A methionine, lying beside a second one on a helix, gives this site its most distinctive feature: an oily patch on a surface that also carries lysine and arginines. The target is an HTH hxlR-type domain-containing protein from Cyanobacteriota, and the binder is an 89-residue minibinder. All structures and binding outcomes here come from computation, and none from measurement.

Target: MGKQQGLMTAEQTCTDSACPIQVVLEAIGHKWSILILRLLRDQPRRPSELMMLLPGISSKTLTQRLRGLERHGLIVRRVYPEVPPHVEYALTAKGQEVEPVMQAMAQLGLKWVDSDDPCGCHPNAKLTVV

Starting binder: EEEEEEEEGEEEEKEEILELLYRLMDQFEYFVALAEEAGDPDAEEYERLFDEMLDDESSYSSYEAKQKIFEEYSEKFEKNMEDFQARHQ

Predicted complex (target, then binder):
């Protein structure tokens, strides 16, 4: 006789496989994770380039996010033994599948910041200034 | 004559330290990846050293601290890279 004292059944918990949004959130649920994927959409990038393009991120946080994205198979680390030797990160095919989600988030963000300073006067949006 | 004094010192020094430190971070991560690929018995130690550098860099904001971090970890990087290269020549 099982112990069902006040615990929800497996069918009613959000911990089962019927919660697909949770699966996605575990892979990309941090602000920095989506922003990193967005920056990698255009080209592979070195960690130093990502640091410069993401103001406010610490090197420790960036590295932790990159490791998480790689563990989930969304990015791949490319090792270049040539001159100068370096690593770059690039989207995988699975990482590219995030594109519709990134586009939806961008569209919603545009609606939310439409009056704050859409900056219709700049041909190029300034991302950061150090 | 008035254009000499104020534009070069602090801004140039800030840019140089940050550029050097980020370049070291790129090189150190490459080194860790190389050691992992080679199956080097010390690869986990190199990764731990890299993580320590990231912890230190994230903990201190002053440029003097960042320069000290750069100098310390450049020395550790060079020593460990030499040891690695001696094993994998």
């Amino acid at each position: 006789m099982g112990k069902q004292q006040g615990l929800m059944t497996a069918e009613q918990t959000c911990t089962d496989s019927a919660c697909p949004i949770q699966v996605v959130l575990e892979a990309i649920g941090h602000k920095w994770s989506i922003l990193i994927l967005r920056l990698l959409r255009d080209q592979p990038r070195r960690p130093s380039e990502l640091m410069m393009l993401l103001p406010g991120i610490s090197s420790k946080t960036l590295t932790q996010r990159l490791r998480g994205l790689e563990r989930h198979g969304l990015i791949v680390r490319r090792v270049y033994p040539e001159v100068p030797p370096h690593v770059e990160y690039a989207l995988t095919a699975k990482g590219q599948e995030v594109e519709p989600v990134m586009q939806a988030m961008a569209q919603l963000g545009l609606k939310w910041v439409d009056s704050d300073d859409p900056c219709g006067c700049h041909p190029n949006a300034k991302l950061t200034v150090v | 004559e008035e254009e000499e004094e104020e534009e070069e010192g602090e801004e140039e020094e800030k840019e140089e330290i940050l550029e050097l430190l980020y370049r070291l971070m790129d090189q150190f991560e490459y080194f860790v990846a190389l050691a992992e690929e080679a199956g080097d018995p010390d690869a986990e130690e190199y990764e731990r050293l890299f993580d320590e550098m990231l912890d230190d860099e994230s903990s201190y904001s002053s440029y003097e601290a960042k320069q000290k971090i750069f100098e310390e970890y450049s020395e550790k990087f060079e020593k460990n890279m030499e040891d690695f290269q001696a094993r994998h020549q």

Each trial alters the parent, the best design so far. Its changes carry forward only if it scores above that parent.

## Trial 1

Q: What comes of Tyr30→Phe + Phe50→Ser?

A: The design scores below the parent. On binder helix 1, Phe30 keeps most of tyrosine's contacts, trading target Val87 for Tyr80. On helix 2, Ser50 loses a faint touch with target Thr63 and Arg67, and binder Asp51 loses its salt bridge to Arg67. Either change could be responsible.

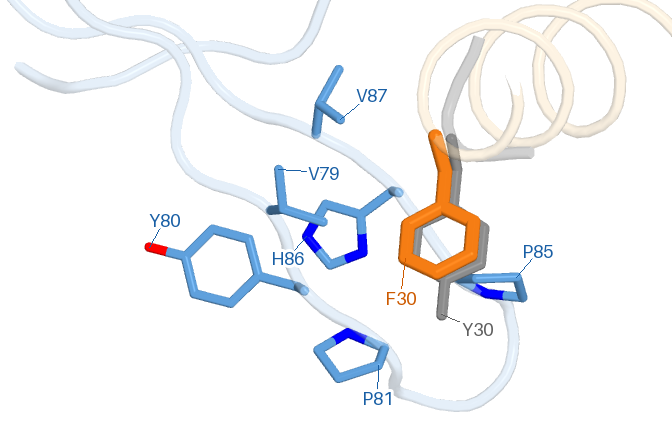
Tyr30→Phe beside target Val79, Tyr80, Pro81, Pro85, His86 and Val87, with the old side chain gray, the new orange and the target blue. Only one of the repeated predictions is pictured each time, with dashes for its possible hydrogen bonds; the description keeps to bonds found in a majority of the models.

## Trial 2

Q: How does Asp55→Ser + Glu57→Leu fare?

A: It scores far below the parent. Binder Asp55 forms a salt bridge with target Lys60, and Glu57 a hydrogen bond with target Ser59. With both helix 2 acids replaced, the model cannot place the binder reliably. Lost polar pairing is a plausible cause.

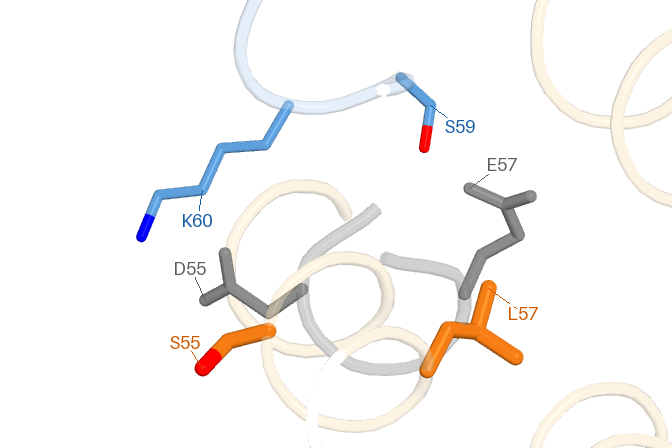
Asp55→Ser + Glu57→Leu near target Ser59 and Lys60.

## Trial 3

Q: What about Lys14→Arg + Ser58→Asp?

A: This pair scores above the parent and carries forward. Position 14 has no lasting target contact either way. Binder Ser58 hydrogen-bonds to target Ser59 and the Lys60 backbone, whereas Asp58 bonds to target Ser58 and rests against Lys60. Negative charge beside that lysine may help, though neither change is tested alone.

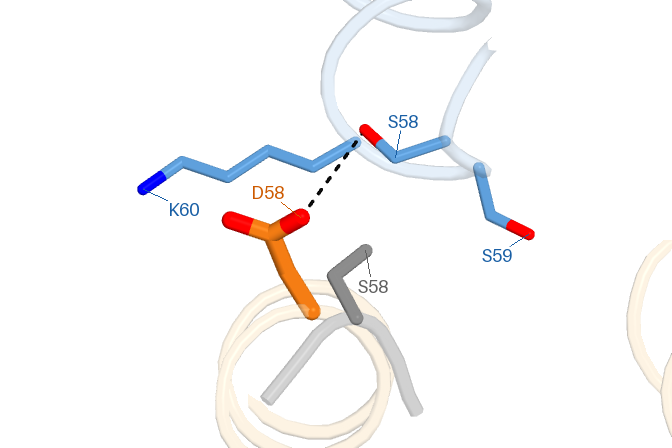
Ser58→Asp with target Ser58, Ser59 and Lys60.

## Trial 4

Q: Where does Tyr30→Leu + Leu54→Val land?

A: Far below the parent. Binder Leu30 no longer reaches target Pro81, Val54 falls short of target Thr63, and binder Met25 loses target Met51 and Ser59. Both replacements are smaller, so thinner packing probably contributes.

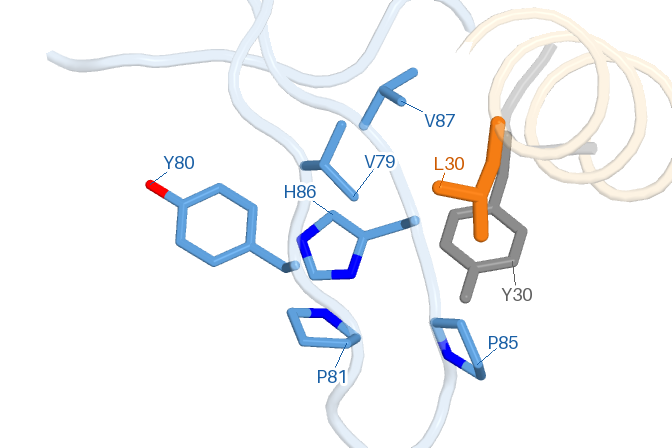
Tyr30→Leu with target Val79, Pro81, Pro85, His86 and Val87.

## Trial 5

Q: What does Glu29→Ala do?

A: It scores above the parent and is kept. Glu29, on binder helix 1, hydrogen-bonds to target Tyr89, while alanine merely grazes target Pro47 and Val87. A charged group in these largely nonpolar surroundings may cost more than its hydrogen bond repays.

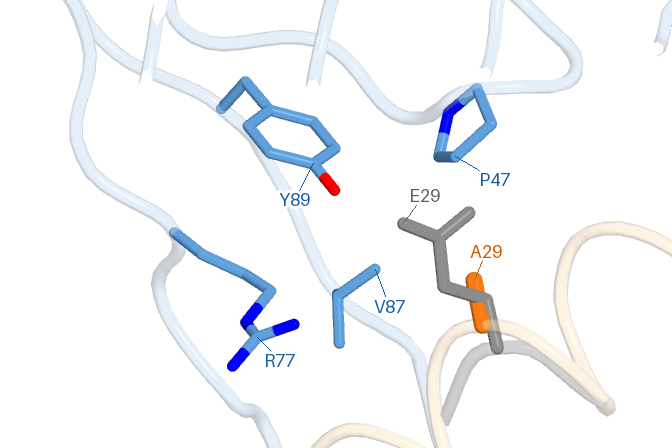
Glu29→Ala among target Pro47, Arg77, Val87 and Tyr89.

## Trial 6

Q: How does Tyr22→Leu + Lys76→Leu compare?

A: It scores below the parent. Binder Leu22 meets target Ser48, Met51 and Met52 as tyrosine does, but nearby Met25 loses target Pro47. Position 76, on helix 3, stays clear of the target. Leucine may cover the methionines less well, but the two changes are not separated here.

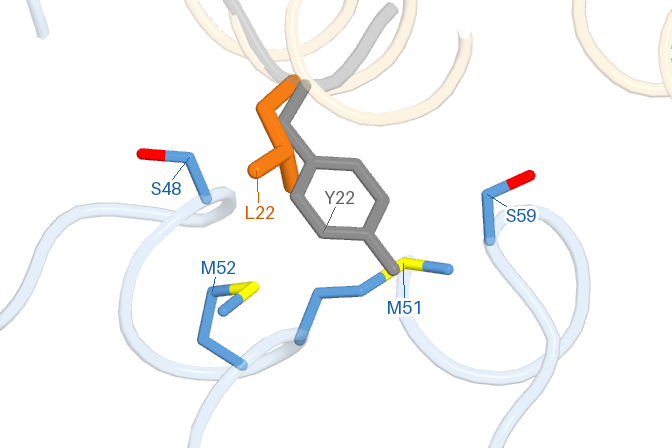
Tyr22→Leu against target Ser48, Met51 and Met52.

## Trial 7

Q: What follows from Gln27→Glu?

A: The design scores far below the parent. Neither residue at this helix 1 position holds a target contact, so contacts do not explain the drop. The added charge might clash with neighbouring binder acids.

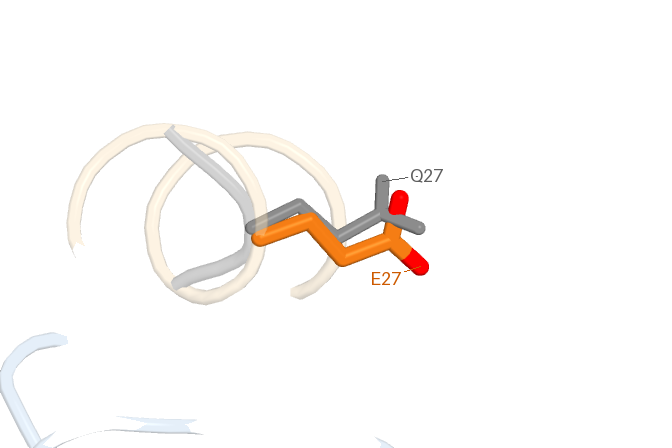
Gln27→Glu, with no target residue close enough to draw.

## Trial 8

Q: And Tyr22→Phe + Ala29→Ser?

A: Together they score below the parent. Binder Phe22 keeps target Ser48, Met51 and Met52, and Ser29 brushes target Pro47 and Val87 as alanine does. Binder Met25 again loses Pro47. Removing one hydroxyl or adding the other could be the cause.

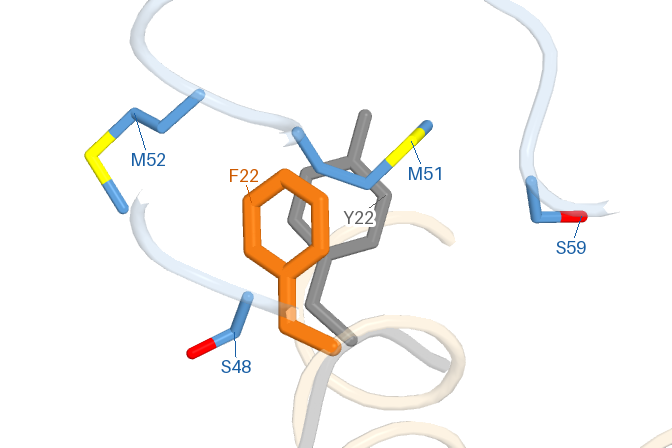
Tyr22→Phe beside target Ser48, Met51 and Met52.

## Trial 9

Q: How does Ile17→Leu turn out?

A: It scores about level with the parent, which stays. These similar hydrophobic side chains on binder helix 1 both lack a lasting target contact.

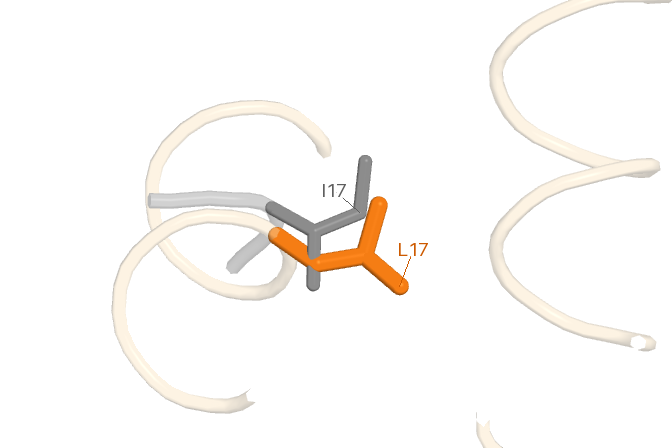
Ile17→Leu, with no target residue within drawing range.

## Trial 10

Q: What does Tyr22→Leu do alone?

A: It scores far below the parent. Target Ser48, Met51 and Met52 remain in contact, while binder Leu21 gains target Ser59 and Met25 loses target Pro47. Tyrosine's broad ring may suit the methionines better, since aromatic rings pair well with sulfur, and may help seat the helix.

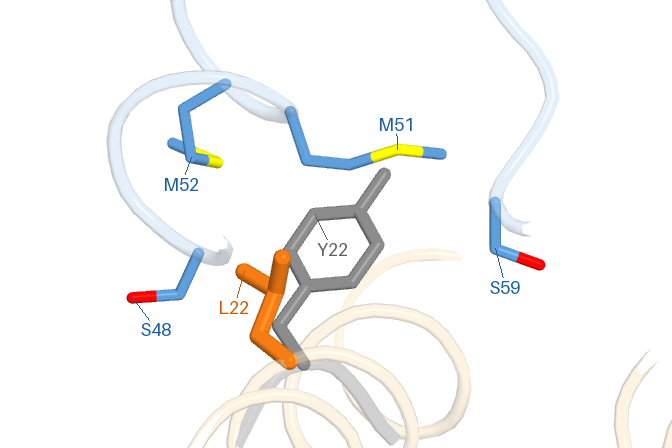
Tyr22→Leu with target Ser48, Met51, Met52 and Ser59.

## Trial 11

Q: What happens with Ser59→Ala on the binder?

A: The result scores far below the parent. This helix 2 position makes no sustained target contact before or after, leaving the loss unexplained.

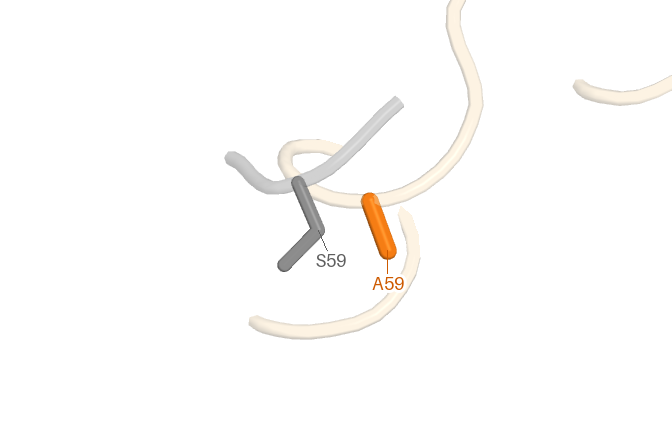
Binder Ser59→Ala, with no target residue near enough to show.

## Trial 12

Q: Where does Glu36→Asp come out?

A: Far below the parent. The salt bridge to target Arg77 survives, but binder Met25 loses target Pro47 and Tyr30 loses target Pro81. The shorter acid may pull helix 1 out of position to reach the arginine.

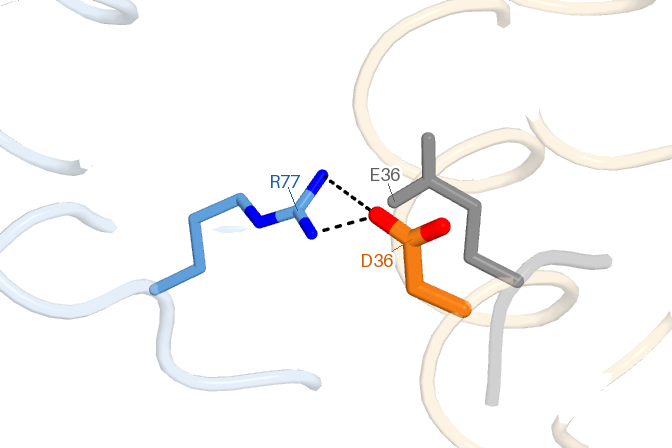
Glu36→Asp facing target Arg77.

## Trial 13

Q: What is the effect of Leu21→Phe?

A: It scores below the parent. Leucine here on binder helix 1 has no lasting target contact, and the ring only skims target Ser59. The extra bulk seems to buy little and may crowd its neighbours.

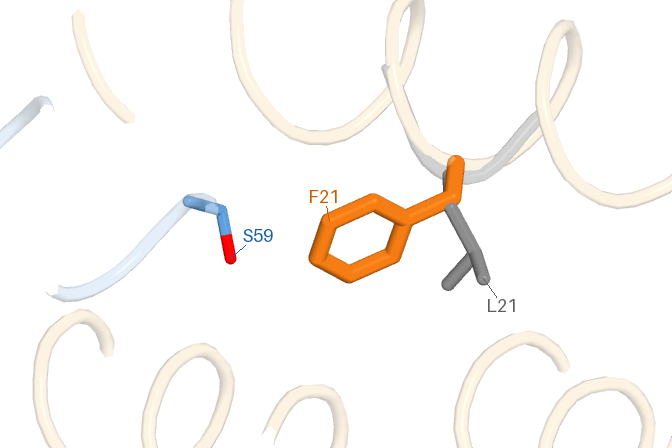
Leu21→Phe near target Ser59.

## Trial 14

Q: How does Met25→Gln + Asp58→Gln perform?

A: The pair scores far below the parent. Binder Met25 nestles among target Pro47, Met51, Ser59 and Leu62, whereas glutamine offers only a hydrogen bond to Ser59. Binder Gln58 still lies against target Lys60, but without a charge. Lost hydrophobic packing, lost attraction or both may be responsible.

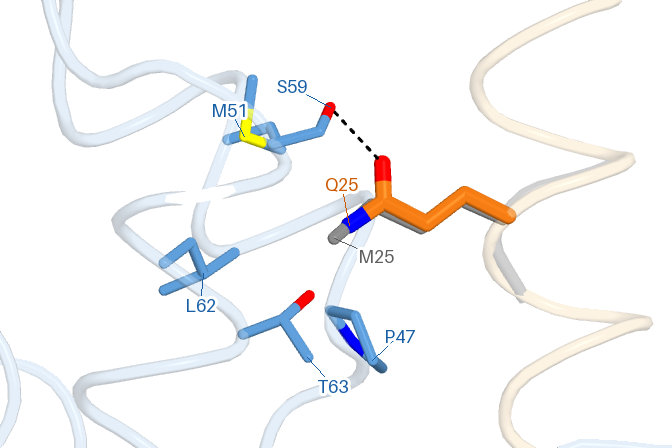
Met25→Gln among target Pro47, Met51, Ser59, Leu62 and Thr63.

## Trial 15

Q: What does Glu57→Pro bring?

A: It scores roughly even with the parent and is not kept. Binder position 57 trades a faint touch of target Ser59 for contact with target Gly56. Target Arg67 loses its salt bridge to binder Asp51 and gains one to Glu36, so gains and losses may cancel.

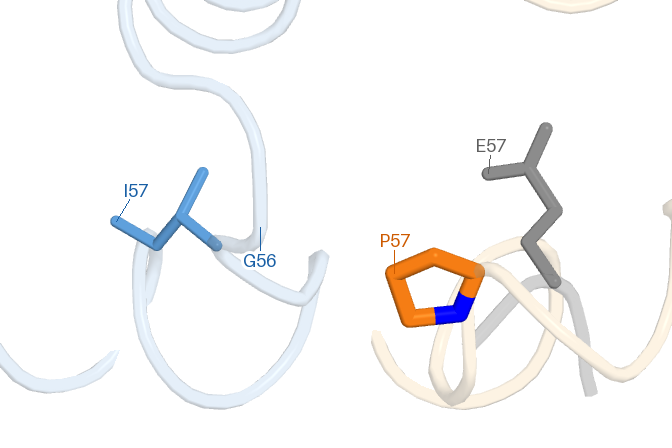
Glu57→Pro near target Gly56 and Ile57, with the old binder laid onto the new pose.

## Trial 16

Q: What about Phe50→Tyr?

A: This change scores below the parent. Both rings on binder helix 2 only graze target Thr63 and Arg67, so contacts give no clear reason. The added hydroxyl may lack a partner.

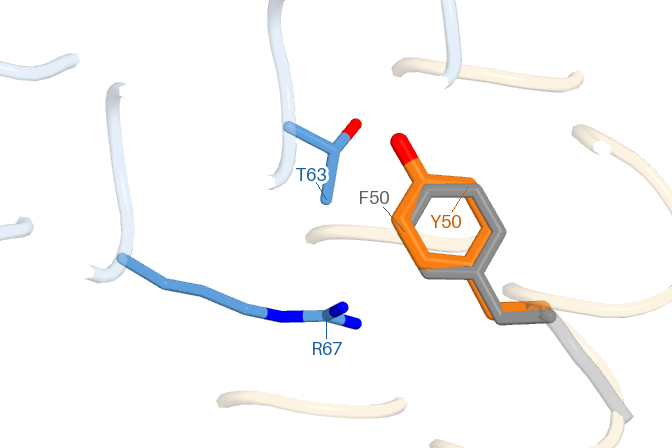
Phe50→Tyr near target Thr63 and Arg67.

## Trial 17

Q: How does Tyr30→Ile fare?

A: It scores far below the parent. Binder Ile30 keeps target His86 and Val87 but loses Val79, Pro81 and Pro85. A compact, branched side chain apparently cannot span this strand-and-loop surface as the ring does.

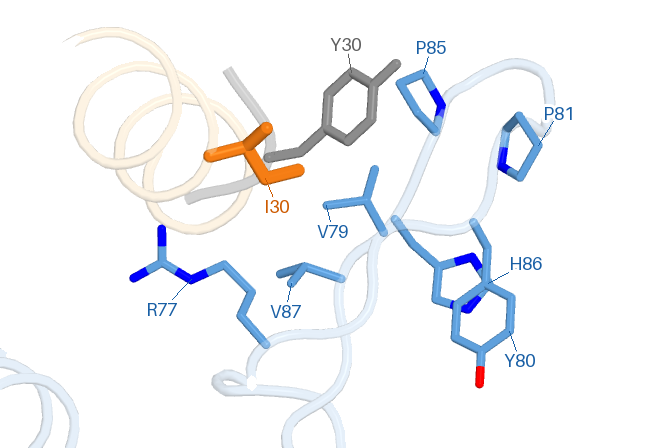
Tyr30→Ile beside target Val79, Pro81, Pro85, His86 and Val87.

## The final design

The best design comes from trial 5 and carries Lys14→Arg + Glu29→Ala + Ser58→Asp. It scores far above the start, with a confidently predicted interface.

Final binder: EEEEEEEEGEEEEREEILELLYRLMDQFAYFVALAEEAGDPDAEEYERLFDEMLDDEDSYSSYEAKQKIFEEYSEKFEKNMEDFQARHQ

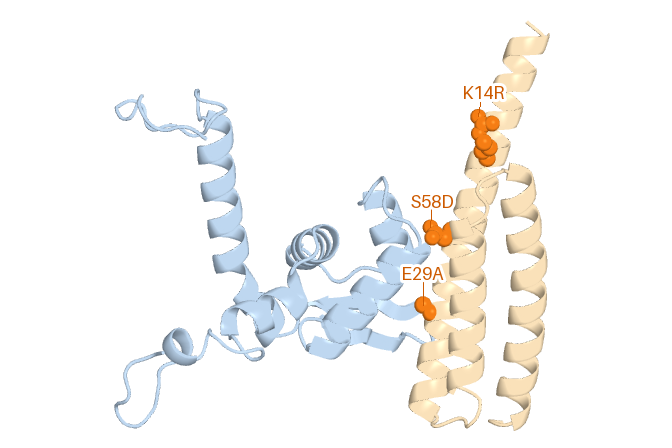
The final complex, with the target pale blue, the binder pale orange and side chains that differ from the start as orange spheres.

## What the target wants

On binder helix 1, the predictions favor Tyr22 against target Met51 and Met52, and Tyr30 across target Val79, Pro81, Pro85, His86 and Val87. Between them, hydrophobic Met25 meets target Pro47, Met51 and Leu62, and Asp26, never varied, hydrogen-bonds to target Ser48. Small, nonpolar alanine is preferred to glutamate at position 29.

Binder acids meet the target's positive charges: Glu36 pairs with Arg77, Glu47 and Asp51 with Arg67, and Asp55 with Lys60, which Asp58 also touches. Binder Leu54 covers target Ser59, Lys60 and Thr63. The evidence for binder positions 25, 54, 55 and 58 comes only from paired changes, and 47 and 51 are untested.

The predictions argue against replacing either interface tyrosine with an aliphatic side chain, shortening Glu36, or enlarging Leu21 or Phe50. They also favor keeping binder Gln27 and Ser59, which matter to the outcome without any lasting target contact.